# Nanobody design against a YruB-family glutaredoxin-like protein

The target is a YruB-family glutaredoxin-like protein from Bacillota.

Target sequence: MVKVYSMPDCPWCKKAKAYLNTKGIDYIDINVEKDIAGRKELLEISKEQNIPTININGNIIVGFDKDKIDEYLNL

Starting nanobody, numbered sequentially along the chain: QVQLVESGGGLVQAGGSLRLSCAASGFTKPILFMAWYRQAPGKEREWVAAIVFIDGSTKYADSVKGRFTISRDNAKNTVYLQMNSLKPEDTAVYYCYVLSYEPYWGQGTQVTVSA

Predicted complex (target, then binder):
Amino acid sequence: MVKVYSMPDCPWCKKAKAYLNTKGIDYIDINVEKDIAGRKELLEISKEQNIPTININGNIIVGFDKDKIDEYLNL
Amino acid sequence: QVQLVESGGGLVQAGGSLRLSCAASGFTKPILFMAWYRQAPGKEREWVAAIVFIDGSTKYADSVKGRFTISRDNAKNTVYLQMNSLKPEDTAVYYCYVLSYEPYWGQGTQVTVSA
């Protein structure tokens, strides 16, 4: 289960999603601009309120951190 | 012209209280979160509290739970941090933080708690 908390105008969110697409990873895109429940979910899962935030099977990555993405997805 | 205007810092005795304010203006995109961070000399900046601006949902760092309260005034795009039962270890520069499509930081306000 991969979730990406993002906003359409967010450049680093676009980069993170592009990386996952390049690796063929399916993910759920949570648009926190429109999805209030998604905003509250982000607040619950992270000590840093920033985007993108990526949840990989319960492992939380704040920002676009390629090394952690690779680690948690065994890439 | 995004602006974050912080106020309310100062010197206070241990056990005392302070209220910080941060007024946000100039945003053209939705404000997702407002938050407070702090940085003591020689330490990394740490998160203190955050609020989902639209509905008032809050979260606190364990070190401040029960002592600090974050709140908002949506009409003024302003967030407050009520700090009670202050301890010397709360001494730090406190920064206002706003997340919209990207993060924005205030200039910081000094809080000093003396024994």

All structures and binding effects here are computed predictions, not measurements.

Step 1. Leu32Ala + Ser100Asn changes two binder loops. In CDR1, Leu32 rests against target Met7, Val32 and Arg39, while Ser100 in CDR3 only grazes target Met7 and Ile51. The result is predicted to be a far looser binder than the starting nanobody, which remains the working design. No reliable bound structure emerges. Losing leucine's nonpolar bulk is a plausible cause, though the two substitutions are not separated.

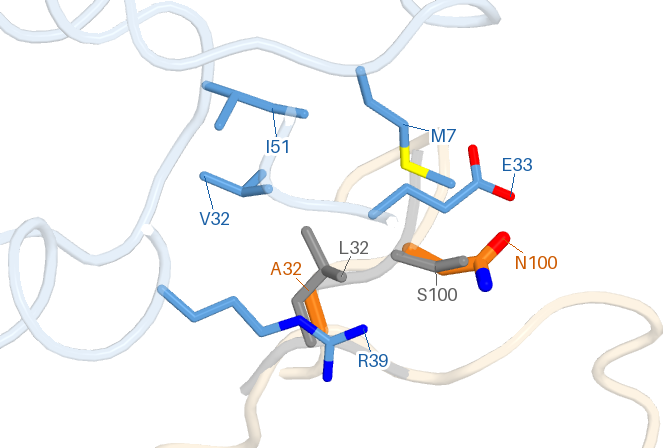
Leu32Ala + Ser100Asn overlaid on the earlier pose, with old side chains gray, new ones orange, and target residues including Met7, Val32 and Arg39 blue. Only one of the repeated predictions is pictured each time, with dashes for its possible hydrogen bonds; the description keeps to bonds found in a majority of the models.

Step 2. Leu32Phe + Phe33Tyr enlarges the same leucine and adds a hydroxyl to its neighbor, which lies against target Arg39, Leu42, Leu43 and Gln49. With this pair present, predicted binding is greatly diminished, and both are dropped. The binder cannot be placed with confidence, perhaps because this patch has no room for an extra ring or a buried hydroxyl.

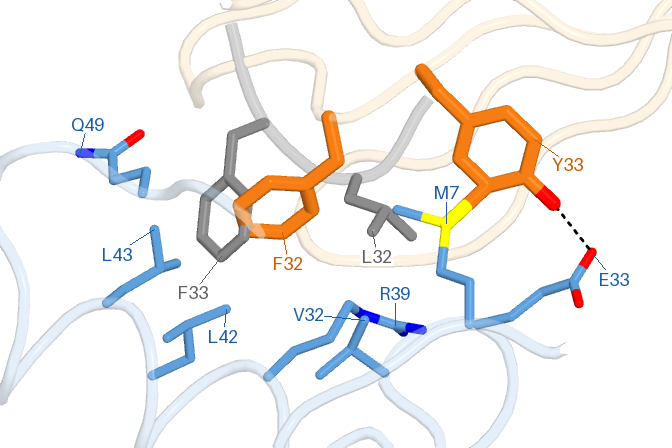
Leu32Phe + Phe33Tyr beside target Val32, Arg39, Leu42 and Gln49.

Step 3. Ile54Ala + Thr58His alters CDR2, where Ile54 contacts target Ile36 and Thr58 lightly brushes target Leu43. Put simply, the binder is expected to stick more tightly, and this becomes the working design. Ala54 still reaches Ile36, and His58 stays peripheral. Binder Val52 gains contact with target Lys40, while binder Lys59 loses its hydrogen bond to the Leu43 backbone. A smaller residue at 54 may let the loop settle against the target helix, but either substitution could be responsible.

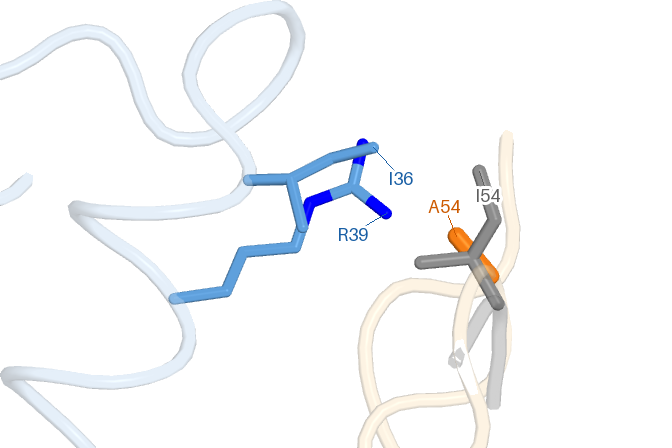
Ile54Ala beside target Ile36 and Arg39.

Step 4. Ala35Gln + Tyr101Gly lengthens a CDR1 residue that scarcely reaches target Gln49 and removes a CDR3 ring from target Met7. Following these substitutions, the modelled complex shows impaired binding, so neither is kept. Gln35 meets Gln49 and hydrogen-bonds to its backbone, but binder Trp47 loses its hydrogen bond to that residue and binder Ala50 its packing there. Gly101 hardly contacts Met7. The new interactions may not repay those displaced, together with the missing ring.

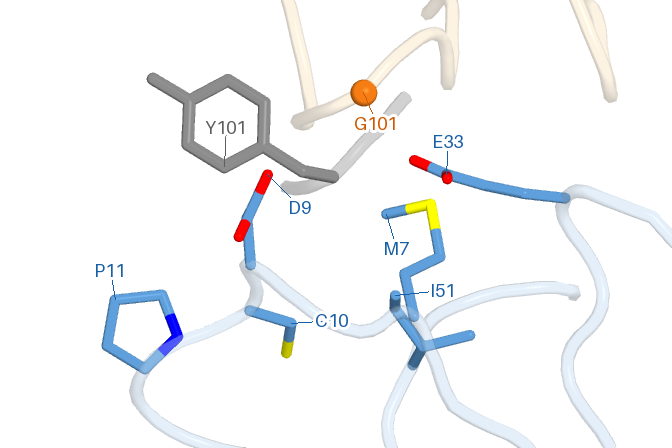
Tyr101Gly beside target Met7, Asp9 and Glu33.

Step 5. Pro30Asp + Tyr101Trp replaces a CDR1 proline lying against target Met7 and Glu33 and enlarges the ring on Met7. In this variant, the computed association is about as strong as in the working design, which is retained. Asp30 has no stable contact, while Trp101 spans target Met7 and Pro11. Binder Lys29 gains a salt bridge to Glu33, but packing on target Val32 and Ile51 is lost, so gains and losses may cancel.

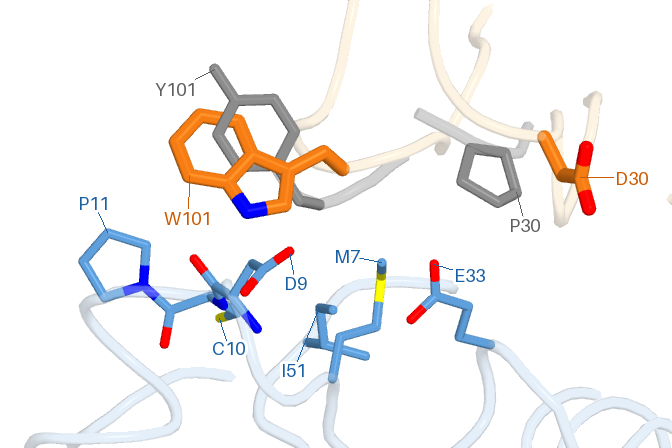
Pro30Asp + Tyr101Trp beside target Met7, Pro11 and Glu33.

Step 6. Ser57Gln + Leu99Phe + Pro103Val changes a CDR2 contact with target Lys40, a CDR3 contact with target Asn50 and Ile51, and a proline just within reach of Asn50. Binding is expected to decrease relative to the working design, and the set is discarded. Gln57 still meets Lys40 and Phe99 adds target Met7. Among other shifts, CDR1 loses its salt bridge to target Asp9 and its packing on target Val32 and Glu33. The bulkier Phe99 may be nudging that loop away.

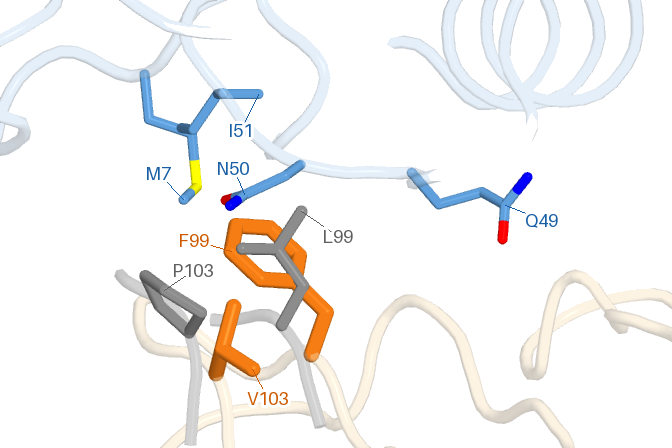
Leu99Phe + Pro103Val beside target Met7, Asn50 and Ile51.

Step 7. Lys29Arg exchanges the CDR1 lysine that forms a salt bridge with target Asp9. The resulting nanobody is predicted to be a tighter binder, and Arg29 joins the working design. It bridges both Asp9 and target Glu33. Binder Tyr101 gains a hydrogen bond to the Asp9 backbone, although binder Leu99 leaves target Ile51. Lysine can also reach Glu33 in some variants, so arginine's advantage may be that its broad guanidinium group holds both carboxylates more readily.

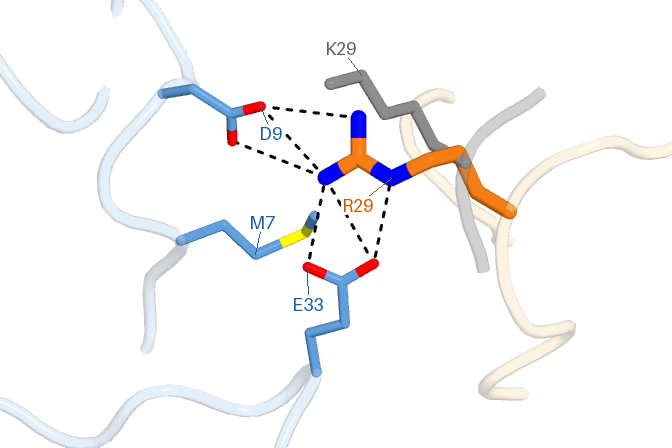
Lys29Arg beside target Met7, Asp9 and Glu33.

Step 8. Leu32Phe + Phe33Tyr + Val52Ile enlarges three binder residues around target Arg39. Leu32 also touches target Val32, Phe33 touches target Leu42 and Gln49, and Val52 touches target Lys40 and Leu43. In their presence, modelled binding appears sharply diminished, and none is adopted. There is no dependable pose to inspect. The resemblance to step 2 suggests crowding by the shared pair and leaves the effect of Ile52 unknown.

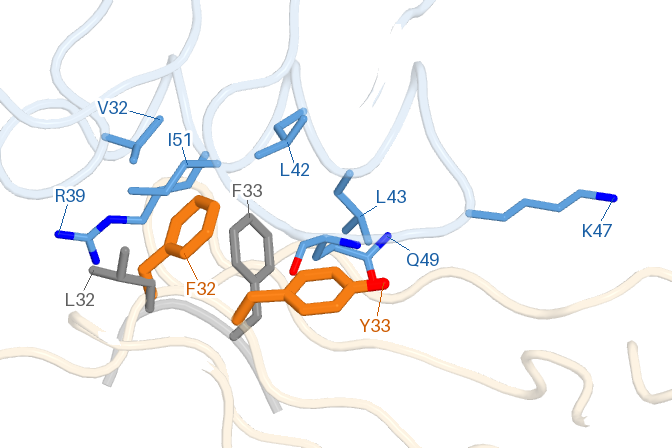
Leu32Phe + Phe33Tyr overlaid on the earlier pose, near target Val32, Arg39 and Leu42.

Step 9. Leu99His puts a polar ring in place of the CDR3 leucine resting on target Asn50. In short, the binder is predicted to hold less tightly, so leucine stays. His99 contacts target Ile51 instead. Binder Leu32 shifts from target Val32 to Met7, and binder Trp47 loses its hydrogen bond to target Gln49. Together with step 6, this suggests that a ring fits here less well than a branched aliphatic chain.

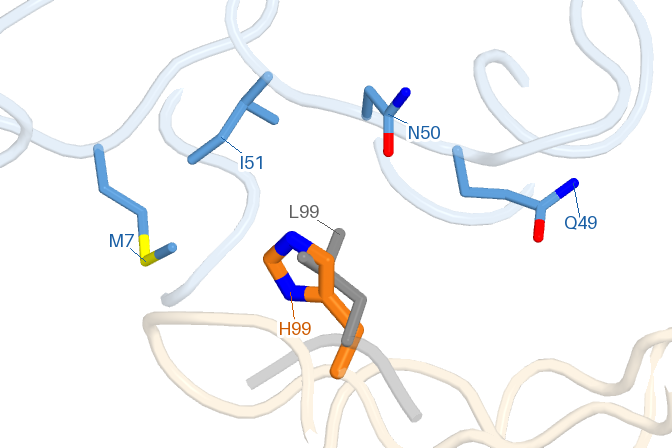
Leu99His beside target Gln49, Asn50 and Ile51.

Step 10. Lys59Thr shortens a CDR2 side chain that lies along target Leu43 and hydrogen-bonds to the backbone of target Glu44. After this substitution, the complex shows poorer predicted binding, and lysine is kept. Thr59 still touches Leu43, as binder Phe33 now does, but the hydrogen bond is gone. Threonine probably lacks the reach to serve this end of the helix.

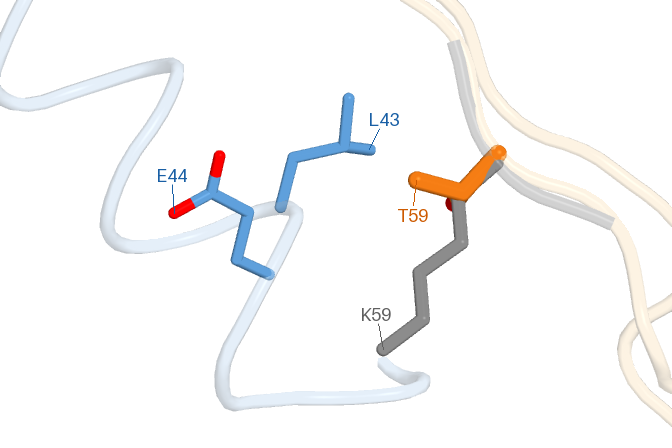
Lys59Thr beside target Leu43 and Glu44.

Step 11. Leu32Gly + Leu99Trp + Ser100Arg removes the side chain on target Val32 and Arg39, enlarges the one on target Asn50, and adds charge where serine skims target Met7. The variant's computed hold on the target is far weaker than the working design's, and it is set aside. No trustworthy complex is obtained. A cavity at 32 and crowding at 99 would both fit earlier steps, but their shares are unknown.

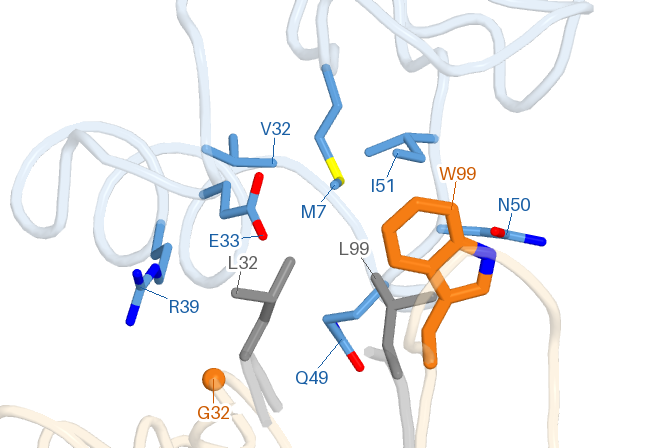
Leu32Gly + Leu99Trp overlaid on the earlier pose, near target Val32, Arg39 and Asn50.

Step 12. Asp55Ser + Ser57Tyr + Tyr101Phe changes two CDR2 residues touching target Lys40, with which Asp55 forms a salt bridge. Tyr101 lies on target Asp9 and Cys10 and hydrogen-bonds to the Asp9 backbone. Binding is expected to increase, and all three enter the working design. Ser55 gives up the salt bridge, but Tyr57 covers target Lys40, Leu43 and Glu44 and hydrogen-bonds to Glu44. Phe101 loses its hydrogen bond while adding target Met7. Broader aromatic packing plausibly outweighs the lost polar contacts, though no substitution is tested alone.

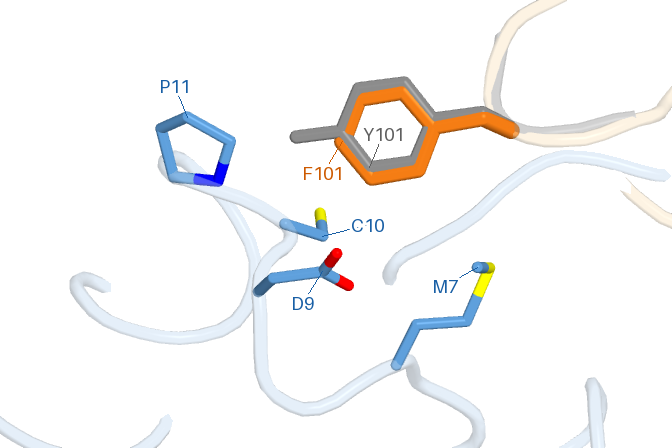
Tyr101Phe beside target Met7, Asp9, Cys10 and Pro11.

Step 13. Phe33Val removes the CDR1 ring seated among target Arg39, Leu42 and Gln49. The outcome is a looser predicted binder than the working design, so phenylalanine remains. Val33 touches target Leu43 and Gln49 but no longer Arg39 or Leu42, and binder Tyr97 stops packing against Gln49. Valine seems too short to fill the space between the target's helix and the following loop.

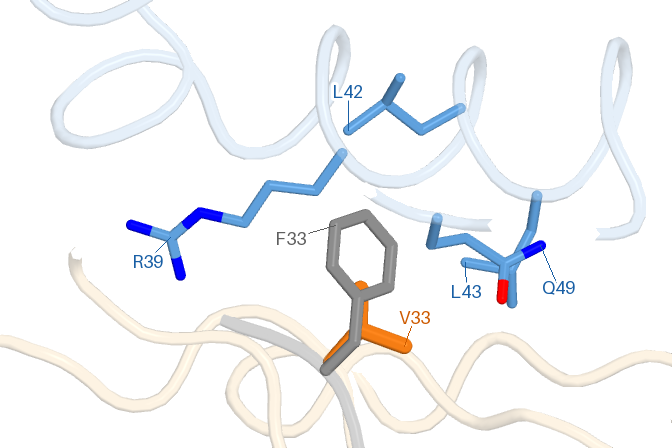
Phe33Val beside target Arg39, Leu42, Leu43 and Gln49.

Step 14. Arg29Lys + Ile31Val + Ser100Tyr reverts the arginine that bridges target Asp9 and Glu33 and changes two residues in glancing contact with target Arg39 and Met7, respectively. With these in place, computed binding is greatly reduced, and the working design stands. Lys29 keeps both salt bridges, Val31 has no lasting contact, and Tyr100 remains marginal. Binder Pro30 and Tyr97 lose packing on target Glu33 and Gln49, but the contacts do not explain so large a drop.

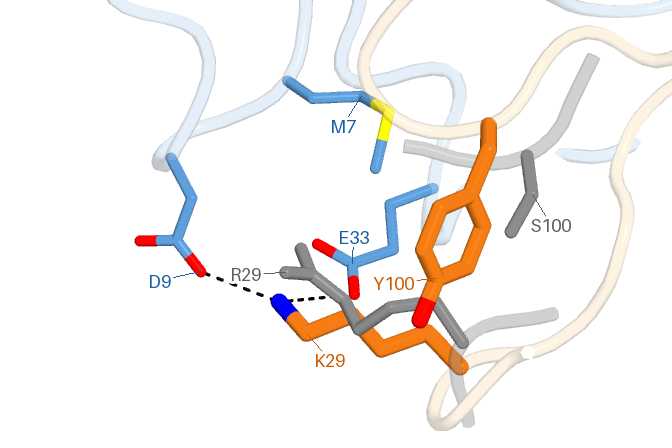
Arg29Lys + Ser100Tyr beside target Met7, Asp9 and Glu33.

Step 15. Ala50Tyr places a large ring at the base of CDR2, where alanine's methyl group meets target Leu43. Put plainly, the binder is predicted to stick far less tightly, and alanine is retained. The variant has no convincing bound arrangement. Since a methyl already reaches the target, tyrosine probably collides with it or with neighboring binder side chains.

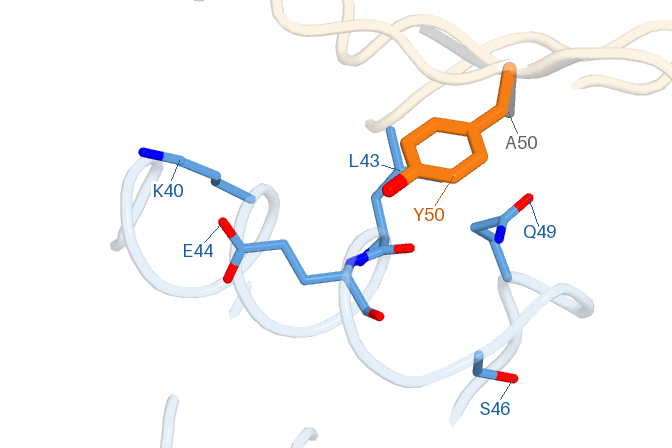
Ala50Tyr overlaid on the earlier pose, near target Leu43, Ser46 and Gln49.

Step 16. Lys59Phe + Phe101Leu + Pro103Thr replaces the lysine on target Leu43, the ring on target Met7, Asp9 and Cys10, and the proline at the edge of target Asn50. Following these changes, the modelled complex shows severely impaired binding, and none is carried forward. The pose is too uncertain to assign contacts. Losing both lysine's flexible reach and the flat ring at 101 could account for this, although Thr103 may contribute.

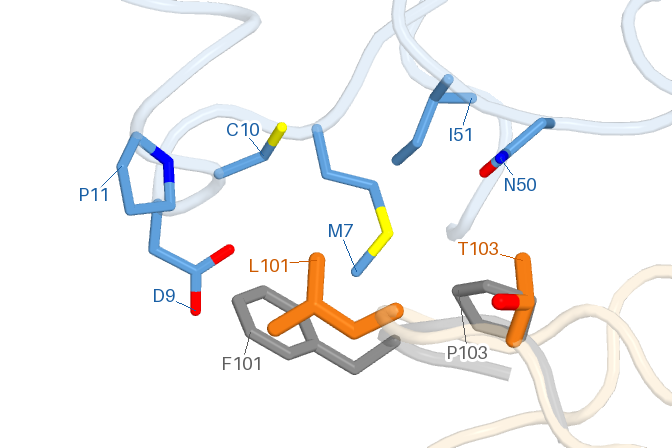
Phe101Leu + Pro103Thr overlaid on the earlier pose, near target Met7, Asp9, Cys10 and Asn50.

Step 17. Tyr57Asn + Lys59Leu changes two CDR2 residues on target Leu43, of which Tyr57 also covers target Lys40 and hydrogen-bonds to target Glu44. In this variant, the predicted interaction is far weaker, and the working design is unchanged. No reliable placement is found. Asparagine probably cannot replace tyrosine's broad contact with the helix, and step 10 suggests that losing the lysine may add to the cost.

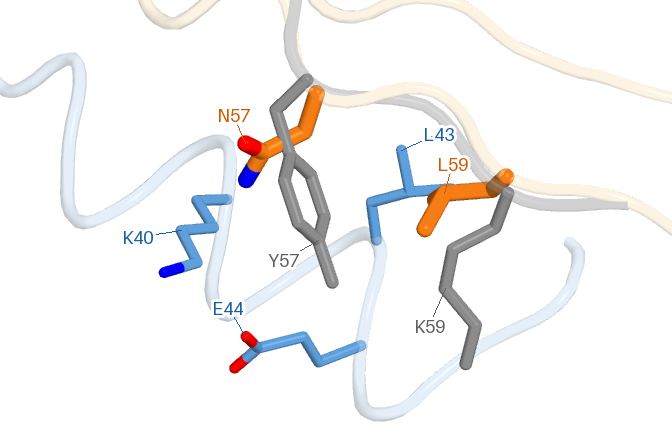
Tyr57Asn + Lys59Leu overlaid on the earlier pose, near target Lys40, Leu43 and Glu44.

The best design is the one reached in step 12, predicted to bind far better than the start and with a confidently modelled interface. It carries Lys29Arg + Ile54Ala + Asp55Ser + Ser57Tyr + Thr58His + Tyr101Phe.

Final sequence: QVQLVESGGGLVQAGGSLRLSCAASGFTRPILFMAWYRQAPGKEREWVAAIVFASGYHKYADSVKGRFTISRDNAKNTVYLQMNSLKPEDTAVYYCYVLSFEPYWGQGTQVTVSA

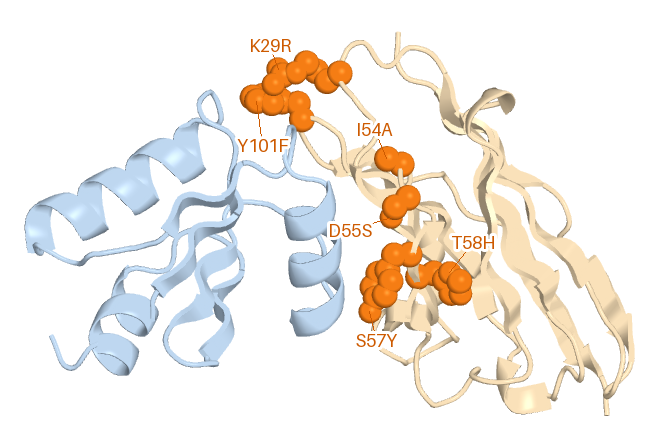
The final complex, with the target pale blue, the binder pale orange, and side chains that differ from the start as orange spheres.

The predictions favor a binder that engages three neighboring parts of this target. At the acidic patch of target Asp9 and Glu33, they favor arginine at binder position 29, the only gain traced to a single substitution. Beside it they favor an aromatic residue at 101, where phenylalanine covers target Met7, Asp9 and Cys10.

Along the target helix from Ile36 to Glu44, the preferred binder has a mid-sized aliphatic Leu32, an aromatic Phe33, a small Ala50 and a long Lys59. Single substitutions support the last three, whereas the case for Leu32, like that for a small Ala54 and a hydrogen-bonding ring at Tyr57, rests on combined changes. At the target loop from Lys47 to Asn50, binder Tyr37 and Tyr97 supply hydrogen bonds to the backbone and Trp47 adds packing, though none of these is varied. Leucine is preferred at binder position 99, against Asn50.

The predictions argue against bulk at binder position 50, rings at 99 and shorter side chains at 33 or 59. Every combination that shrinks or enlarges Leu32 also fares far worse, so that leucine is best left in place.